# Reading a nanobody interface on SigE

The target is SigE from Planctomycetia, an ECF sigma factor, one of the proteins that direct bacterial RNA polymerase to promoters. The site is a mostly helical surface mixing hydrophobic and charged side chains. The binder is a 119-residue nanobody.

Target sequence, possibly a single domain: MSEFPETRDSLLVQVQDPANRDAWEMFARIYRPVIVRIARARGLQHADAQDLSQQVLMAVASAIGDWEKRDDSTRFRHWLSRVTKNAILNALMRRPRDQAVGGSSVDELLREAVDRDGATTELIETELRRELYLRAAEMVKVEFRPDSWQAFELSVAGDLTIEQIAAELGKSVGAIYTARSRIMFRLREVISELGEQDP

Starting binder: QVKLQESGGGLVQPGGSLRLSCASSVPIGDGFFMGWYRQAPGKQRELVAGIGTFGSTYYADSVKGRFTISRDDAKNTVFLQMNSLTTEDTAVYYCNAKQFNLPEVESYWGQGTQVTVSS

Predicted complex (target, then binder):
Amino acid sequence: MSEFPETRDSLLVQVQDPANRDAWEMFARIYRPVIVRIARARGLQHADAQDLSQQVLMAVASAIGDWEKRDDSTRFRHWLSRVTKNAILNALMRRPRDQAVGGSSVDELLREAVDRDGATTELIETELRRELYLRAAEMVKVEFRPDSWQAFELSVAGDLTIEQIAAELGKSVGAIYTARSRIMFRLREVISELGEQDP
Amino acid sequence: QVKLQESGGGLVQPGGSLRLSCASSVPIGDGFFMGWYRQAPGKQRELVAGIGTFGSTYYADSVKGRFTISRDDAKNTVFLQMNSLTTEDTAVYYCNAKQFNLPEVESYWGQGTQVTVSS
């Protein structure tokens, strides 16, 4: 039997399958905290931020169900990313009067949004990238010894030299470089699997 | 966007204790490496204690056994308990939060709080 390279489907491709509840649950675990953090920073109370996140996720789930080009996983992945960011943008830019009347409908959240200076779009992308790191780190941390992970964190924090880290942890300089390189590679790999694009 | 506010500094006699607090404007329970740094006059700023993304702690040799870093995620606050203080601990103490947005690390600083250990 010949072996073929297997291509891992990204999370964004996996949620296309309505039977893949695990993929949807992971998608929601990534996007809900992002929406909540930005909503809270914009002044929403915690309950309102949670409600907003649920409205966005419901709108995205509805849009996934309506997707007609099922055989183009690359276009689906990019489309889903755009639709999700657009729904978040719309939810955050709603006027207080519109929210007081009963919140946003699915159709209103899926409309094309305009972010004239790009500031809110950039914030959404920044917060998403930070959440992807956190989720990837939770998955990757268990693959490494605790002292290797500590070496990695200290080395990326940037306030100690590699020599200082080696001395503090009782390791060789080479061991610090190896821990950083291996952990960085795994993190980039997992982030790519969870997100829209390769690192 | 992350704002940090230190408190708890002051004047203390050698052998005394102080507890520094650092309040964050955002949740710090996940995704931040939190640190306490100090800078004495004429010296470089140095990391004295850190608490990693998943709760592991680091201490500089000069403070091991005397200082304890901790955090209360419900209050978005990081603490530095400083015991058995000596005059060499006199410095401005800064709270720092690092958020890993690889390949970049974003760093946020408080304004600092003075600790003076003097007879």

Numbering runs sequentially along each chain, without an antibody scheme. All structures and effects here come from a predictive model, and real binding may differ.

Initially, the binder's CDR1 and CDR2 loops lie near target L134, E153 and L154, its CDR3 reaches R129, Y133 and V156, and its framework touches D159. Each step makes one or more replacements in the reference, meaning the best design so far.

## CDR2 and the CDR3 loop

Step 1. Predicted affinity after T57I, in CDR2, stands above that of the reference. Threonine and isoleucine make the same backbone hydrogen bond to target Q150, so the local contacts do not explain the gain. Elsewhere, binder D61 gains a backbone hydrogen bond to target E168, while binder D30 eases off L134. I57 is carried forward.

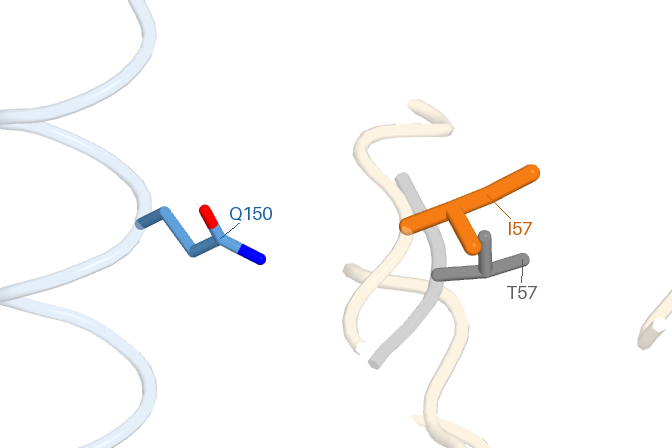
T57I beside target Q150, with the old side chain gray, the new one orange and target residues blue. These views use one predicted model apiece and draw its polar contacts as dashes; the text counts only contacts that most of the models share.

Step 2. As for N101D, in CDR3, the binder is predicted to end up binding worse. Asparagine rests against target R129, and aspartate adds a salt bridge to it. However, the D61 hydrogen bond disappears, as does binder Q99's contact with target R130, and these losses may outweigh the new charge pair. The reference stays.

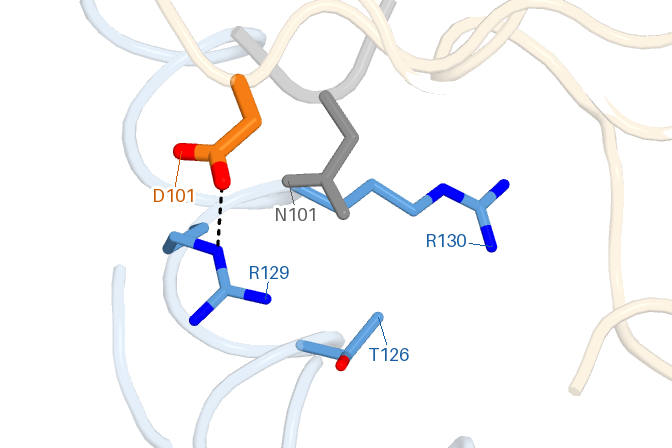
N101D with target T126, R129 and R130.

Step 3. Against the reference, N101D with P103F, both in CDR3, likely wins on predicted binding. D101 again pairs with target R129 and now touches R130 too. Proline had no lasting contact, whereas F103 lies against R129, plausibly because an aromatic face suits arginine's flat charged group. Since N101D alone lost, P103F makes the difference here. Both enter the reference.

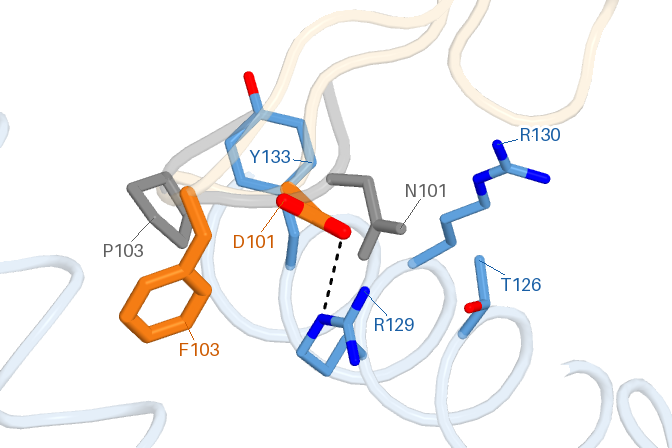
N101D and P103F with target T126, R129, R130 and Y133.

Step 4. Grafting S56H in CDR2 and E106Y in CDR3 onto the reference leaves its predicted grip about unchanged. Serine hydrogen-bonds to target E153, while histidine only grazes P146 and W149. Binder E106 merely brushed target R130, whereas tyrosine touches T126 and hydrogen-bonds to R129. A loss and a gain may cancel, and neither replacement is kept.

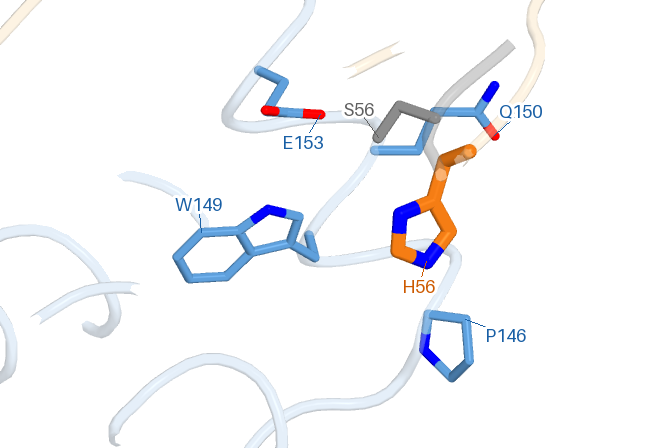
S56H with target P146, W149, Q150 and E153.

## CDR1 and CDR3 around target Y133

Step 5. Consider D30R and G31S in CDR1, with L102G in CDR3. Together they are predicted to help binding. Aspartate hardly reached the target, but R30 leans on L134 and forms a salt bridge with E138, despite the like charge of R135 nearby. S31 has no persistent contact. G102 gives up leucine's contacts with target Y133, M184, L187 and I191, and hydrogen-bonds to R188 through its backbone.

Meanwhile, binder F32 settles against target Y133, F152 and E153. Removing the leucine may let the loops seat differently, though no single replacement can be credited. All three are carried forward.

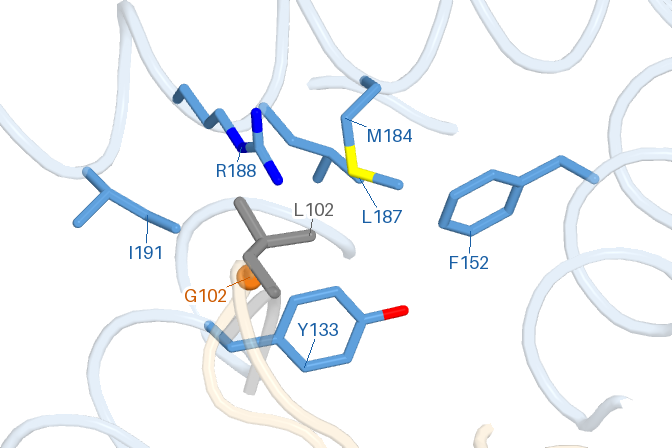
L102G with target Y133, F152, M184, L187, R188 and I191.

Step 6. Predicted affinity after F32M in CDR1, plus D101M and E106W in CDR3, falls far below that of the reference. F32 spanned target Y133, F152, E153, V156 and A157, but methionine finds no stable hold. M101 touches T126 and R130 without the R129 salt bridge, and W106 loses the bridge that glutamate now makes with R130. The binder also changes position. The aromatic contact and the charge pairs vanish together, so their shares are unknown. The set is discarded.

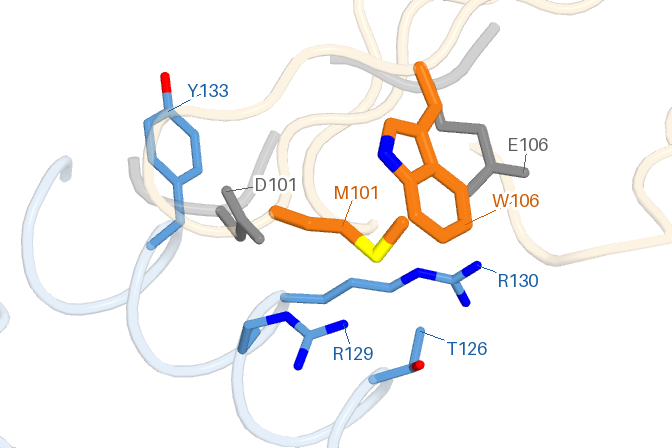
D101M and E106W with target T126, R129, R130 and Y133.

Step 7. With F100R, in CDR3, the binder is expected to bind far worse. Phenylalanine sits against target Y133, V156 and M184. Arginine keeps Y133 and hydrogen-bonds to it, but leaves the other two. A charged group probably fits this hydrophobic patch poorly. F100 stays.

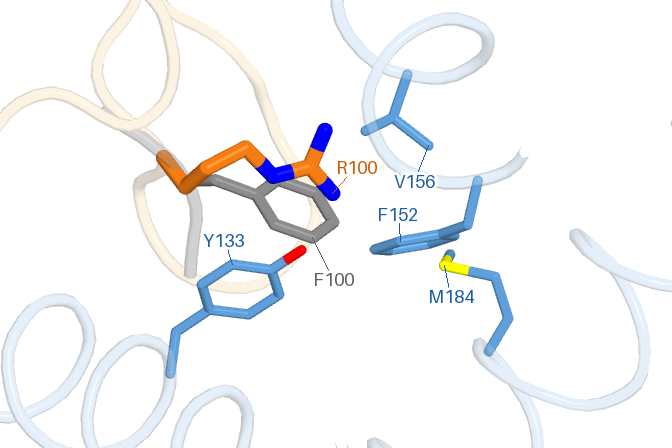
F100R with target Y133, F152, V156 and M184.

Step 8. Against the reference, E106T in CDR3 likely ties on predicted binding. Glutamate's salt bridge with target R130 gives way to a glancing touch. That bridge appears to contribute little, perhaps because water competes for both charges. The reference keeps E106.

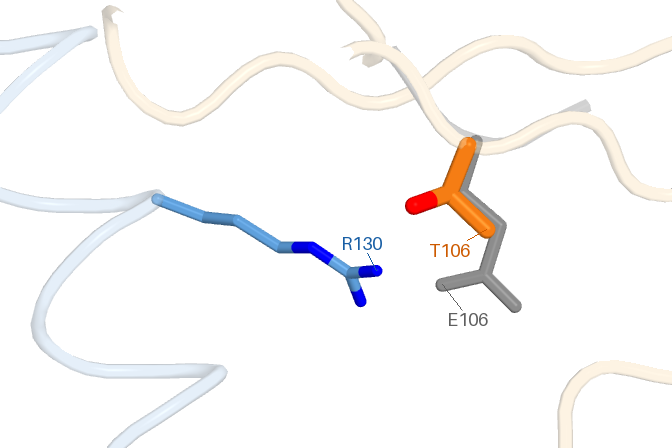
E106T beside target R130.

Step 9. Grafting F32Y onto the reference's CDR1 loosens its predicted grip. Tyrosine retains target Y133, E153 and V156 and hydrogen-bonds to the E153 backbone, but loses F152 and A157. Accommodating the hydroxyl may pull the ring from its best position. F32 is retained.

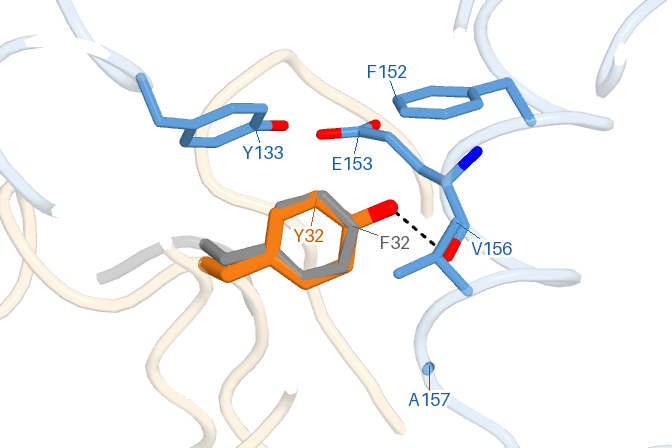
F32Y with target Y133, F152, E153, V156 and A157.

## The hydrophobic patch and its surroundings

Step 10. Consider Y58W, in CDR2. It makes little difference to predicted binding. Tyrosine rests on target L154, and the larger tryptophan also reaches L160 and E168. There seems to be room here, but extra contact brings no clear reward. Y58 stays.

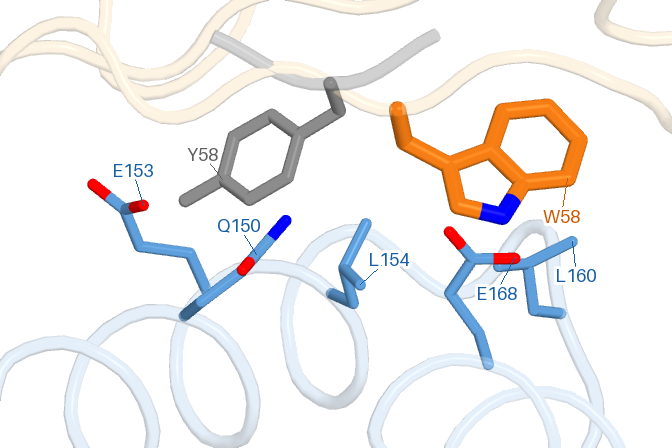
Y58W with target Q150, E153, L154, L160 and E168.

Step 11. Predicted affinity after G29Y in CDR1 and F100M in CDR3 stands below that of the reference. Glycine skimmed target R37, while Y29 leans on L134. M100 holds Y133 and V156 but, like arginine earlier, misses M184. Binder F32 also loses target F152 and E153. The ring at 100 may help organize this cluster, although G29Y could share the blame. Neither is kept.

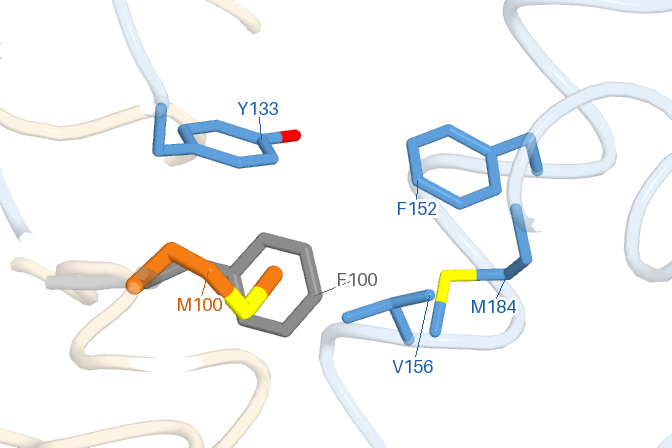
F100M with target Y133, F152, V156 and M184.

Step 12. As for F54L in CDR2 with K98R in CDR3, the binder ends up with weaker predicted binding. Leucine keeps phenylalanine's contacts with target A137, E138 and K141. Arginine preserves lysine's A157 contact and D159 salt bridge, adding a hydrogen bond to the A157 backbone. Both look harmless locally, but binder F32 loses target Y133, F152 and E153, which may explain the decline. The reference is unchanged.

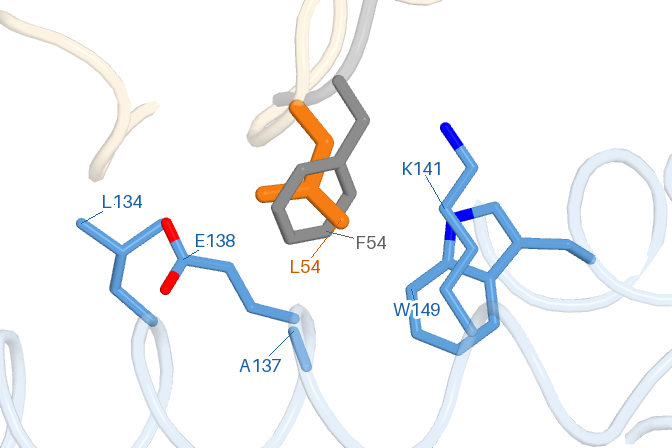
F54L with target L134, A137, E138, K141 and W149.

Step 13. Against the reference, R30P in CDR1 with D101G in CDR3 likely loses heavily on predicted binding. Proline still touches target L134 but cannot pair with E138. Glycine gives up the R129 salt bridge and scarcely reaches R129 or R130. The binder shifts, and its F32 again loses target Y133, F152 and E153. Lost charge pairs and altered loop flexibility could both contribute. The pair is dropped.

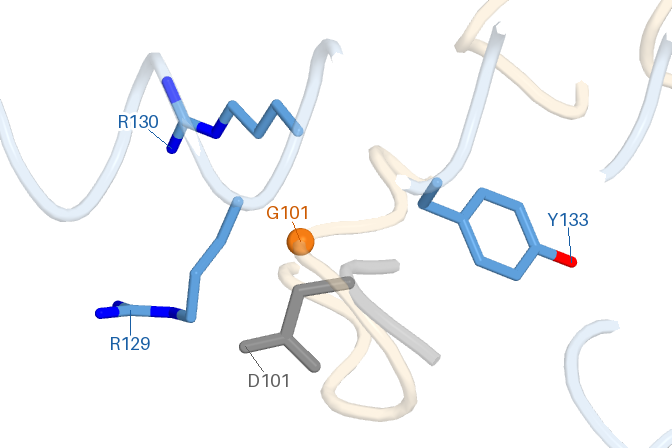
D101G with target R129, R130 and Y133.

Step 14. Grafting G29A in CDR1, G52A in CDR2 and F103Y in CDR3 onto the reference leaves its predicted grip much the same. A29 loses glycine's faint touch on target R37, while A52 turns a faint touch on E153 into a firmer one. Binder F103 now lies against target R188, and tyrosine does likewise. These modest changes seem tolerated together, but none is adopted.

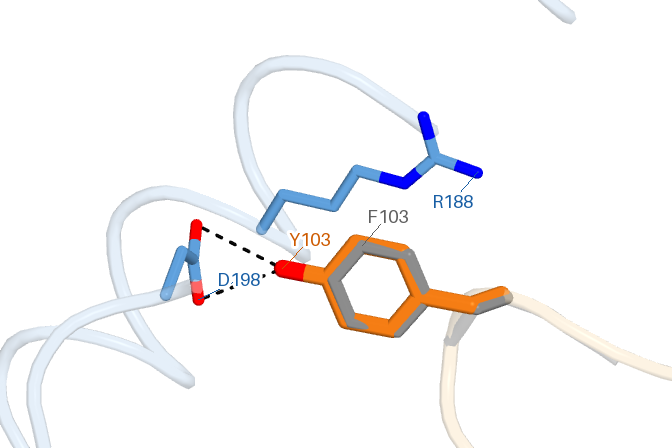
F103Y with target R188 and D198.

Step 15. Consider G52K, in CDR2. It is predicted to hurt binding badly. Glycine sits just beside target E153, so lysine might seem a natural partner, yet the model finds no reliable placement for the binder, leaving no contacts to interpret. Since alanine was tolerated, a long side chain probably lacks room. G52 stays.

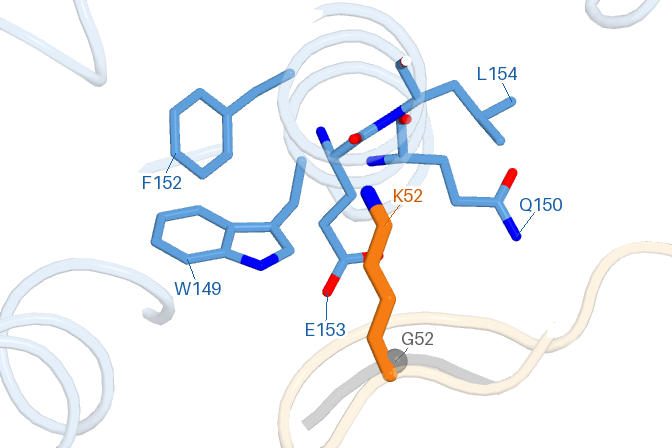
G52K laid onto the earlier design's pose, with target W149, Q150, F152, E153 and L154.

## The whole interface

The best design is the reference from step 5, carrying D30R, G31S, T57I, N101D, L102G and P103F. Its predicted binding is far better than the starting binder's, and its interface is modelled with confidence.

Final binder: QVKLQESGGGLVQPGGSLRLSCASSVPIGRSFFMGWYRQAPGKQRELVAGIGTFGSIYYADSVKGRFTISRDDAKNTVFLQMNSLTTEDTAVYYCNAKQFDGFEVESYWGQGTQVTVSS

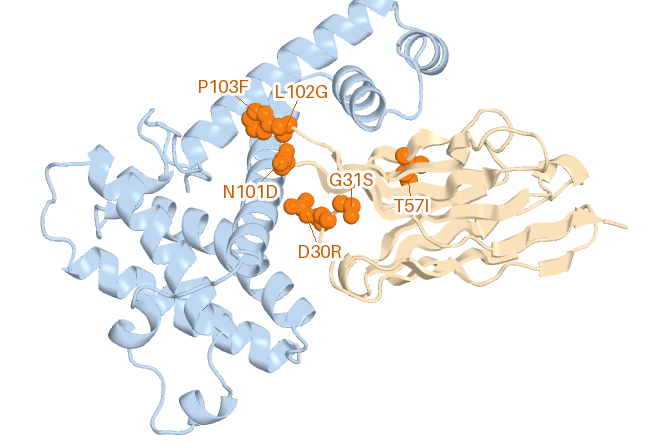
The final complex, with the target pale blue, the binder pale orange and side chains that differ from the start as orange spheres.

The predictions favor phenylalanines at binder positions 32 and 100, together covering target Y133, F152, V156, A157 and M184. They also favor an aromatic ring at 103, beside target R188, and a small residue at 52. Glycine at 102 belongs to the best combination, though it is never tested alone.

Around this center, the favored design matches charges, with binder R30 to target E138, K98 to D159 and D101 to R129. None is shown to help by itself, and the bridge from binder E106 looks dispensable. Binder F54 covers target A137, E138 and K141, while position 58 accepts either tyrosine or tryptophan.

The predictions argue against a positive charge at 100, a hydroxyl on the ring at 32, a long side chain at 52, and combinations that unseat F32. An added hydrogen bond or salt bridge is not expected to help if the surrounding fit suffers.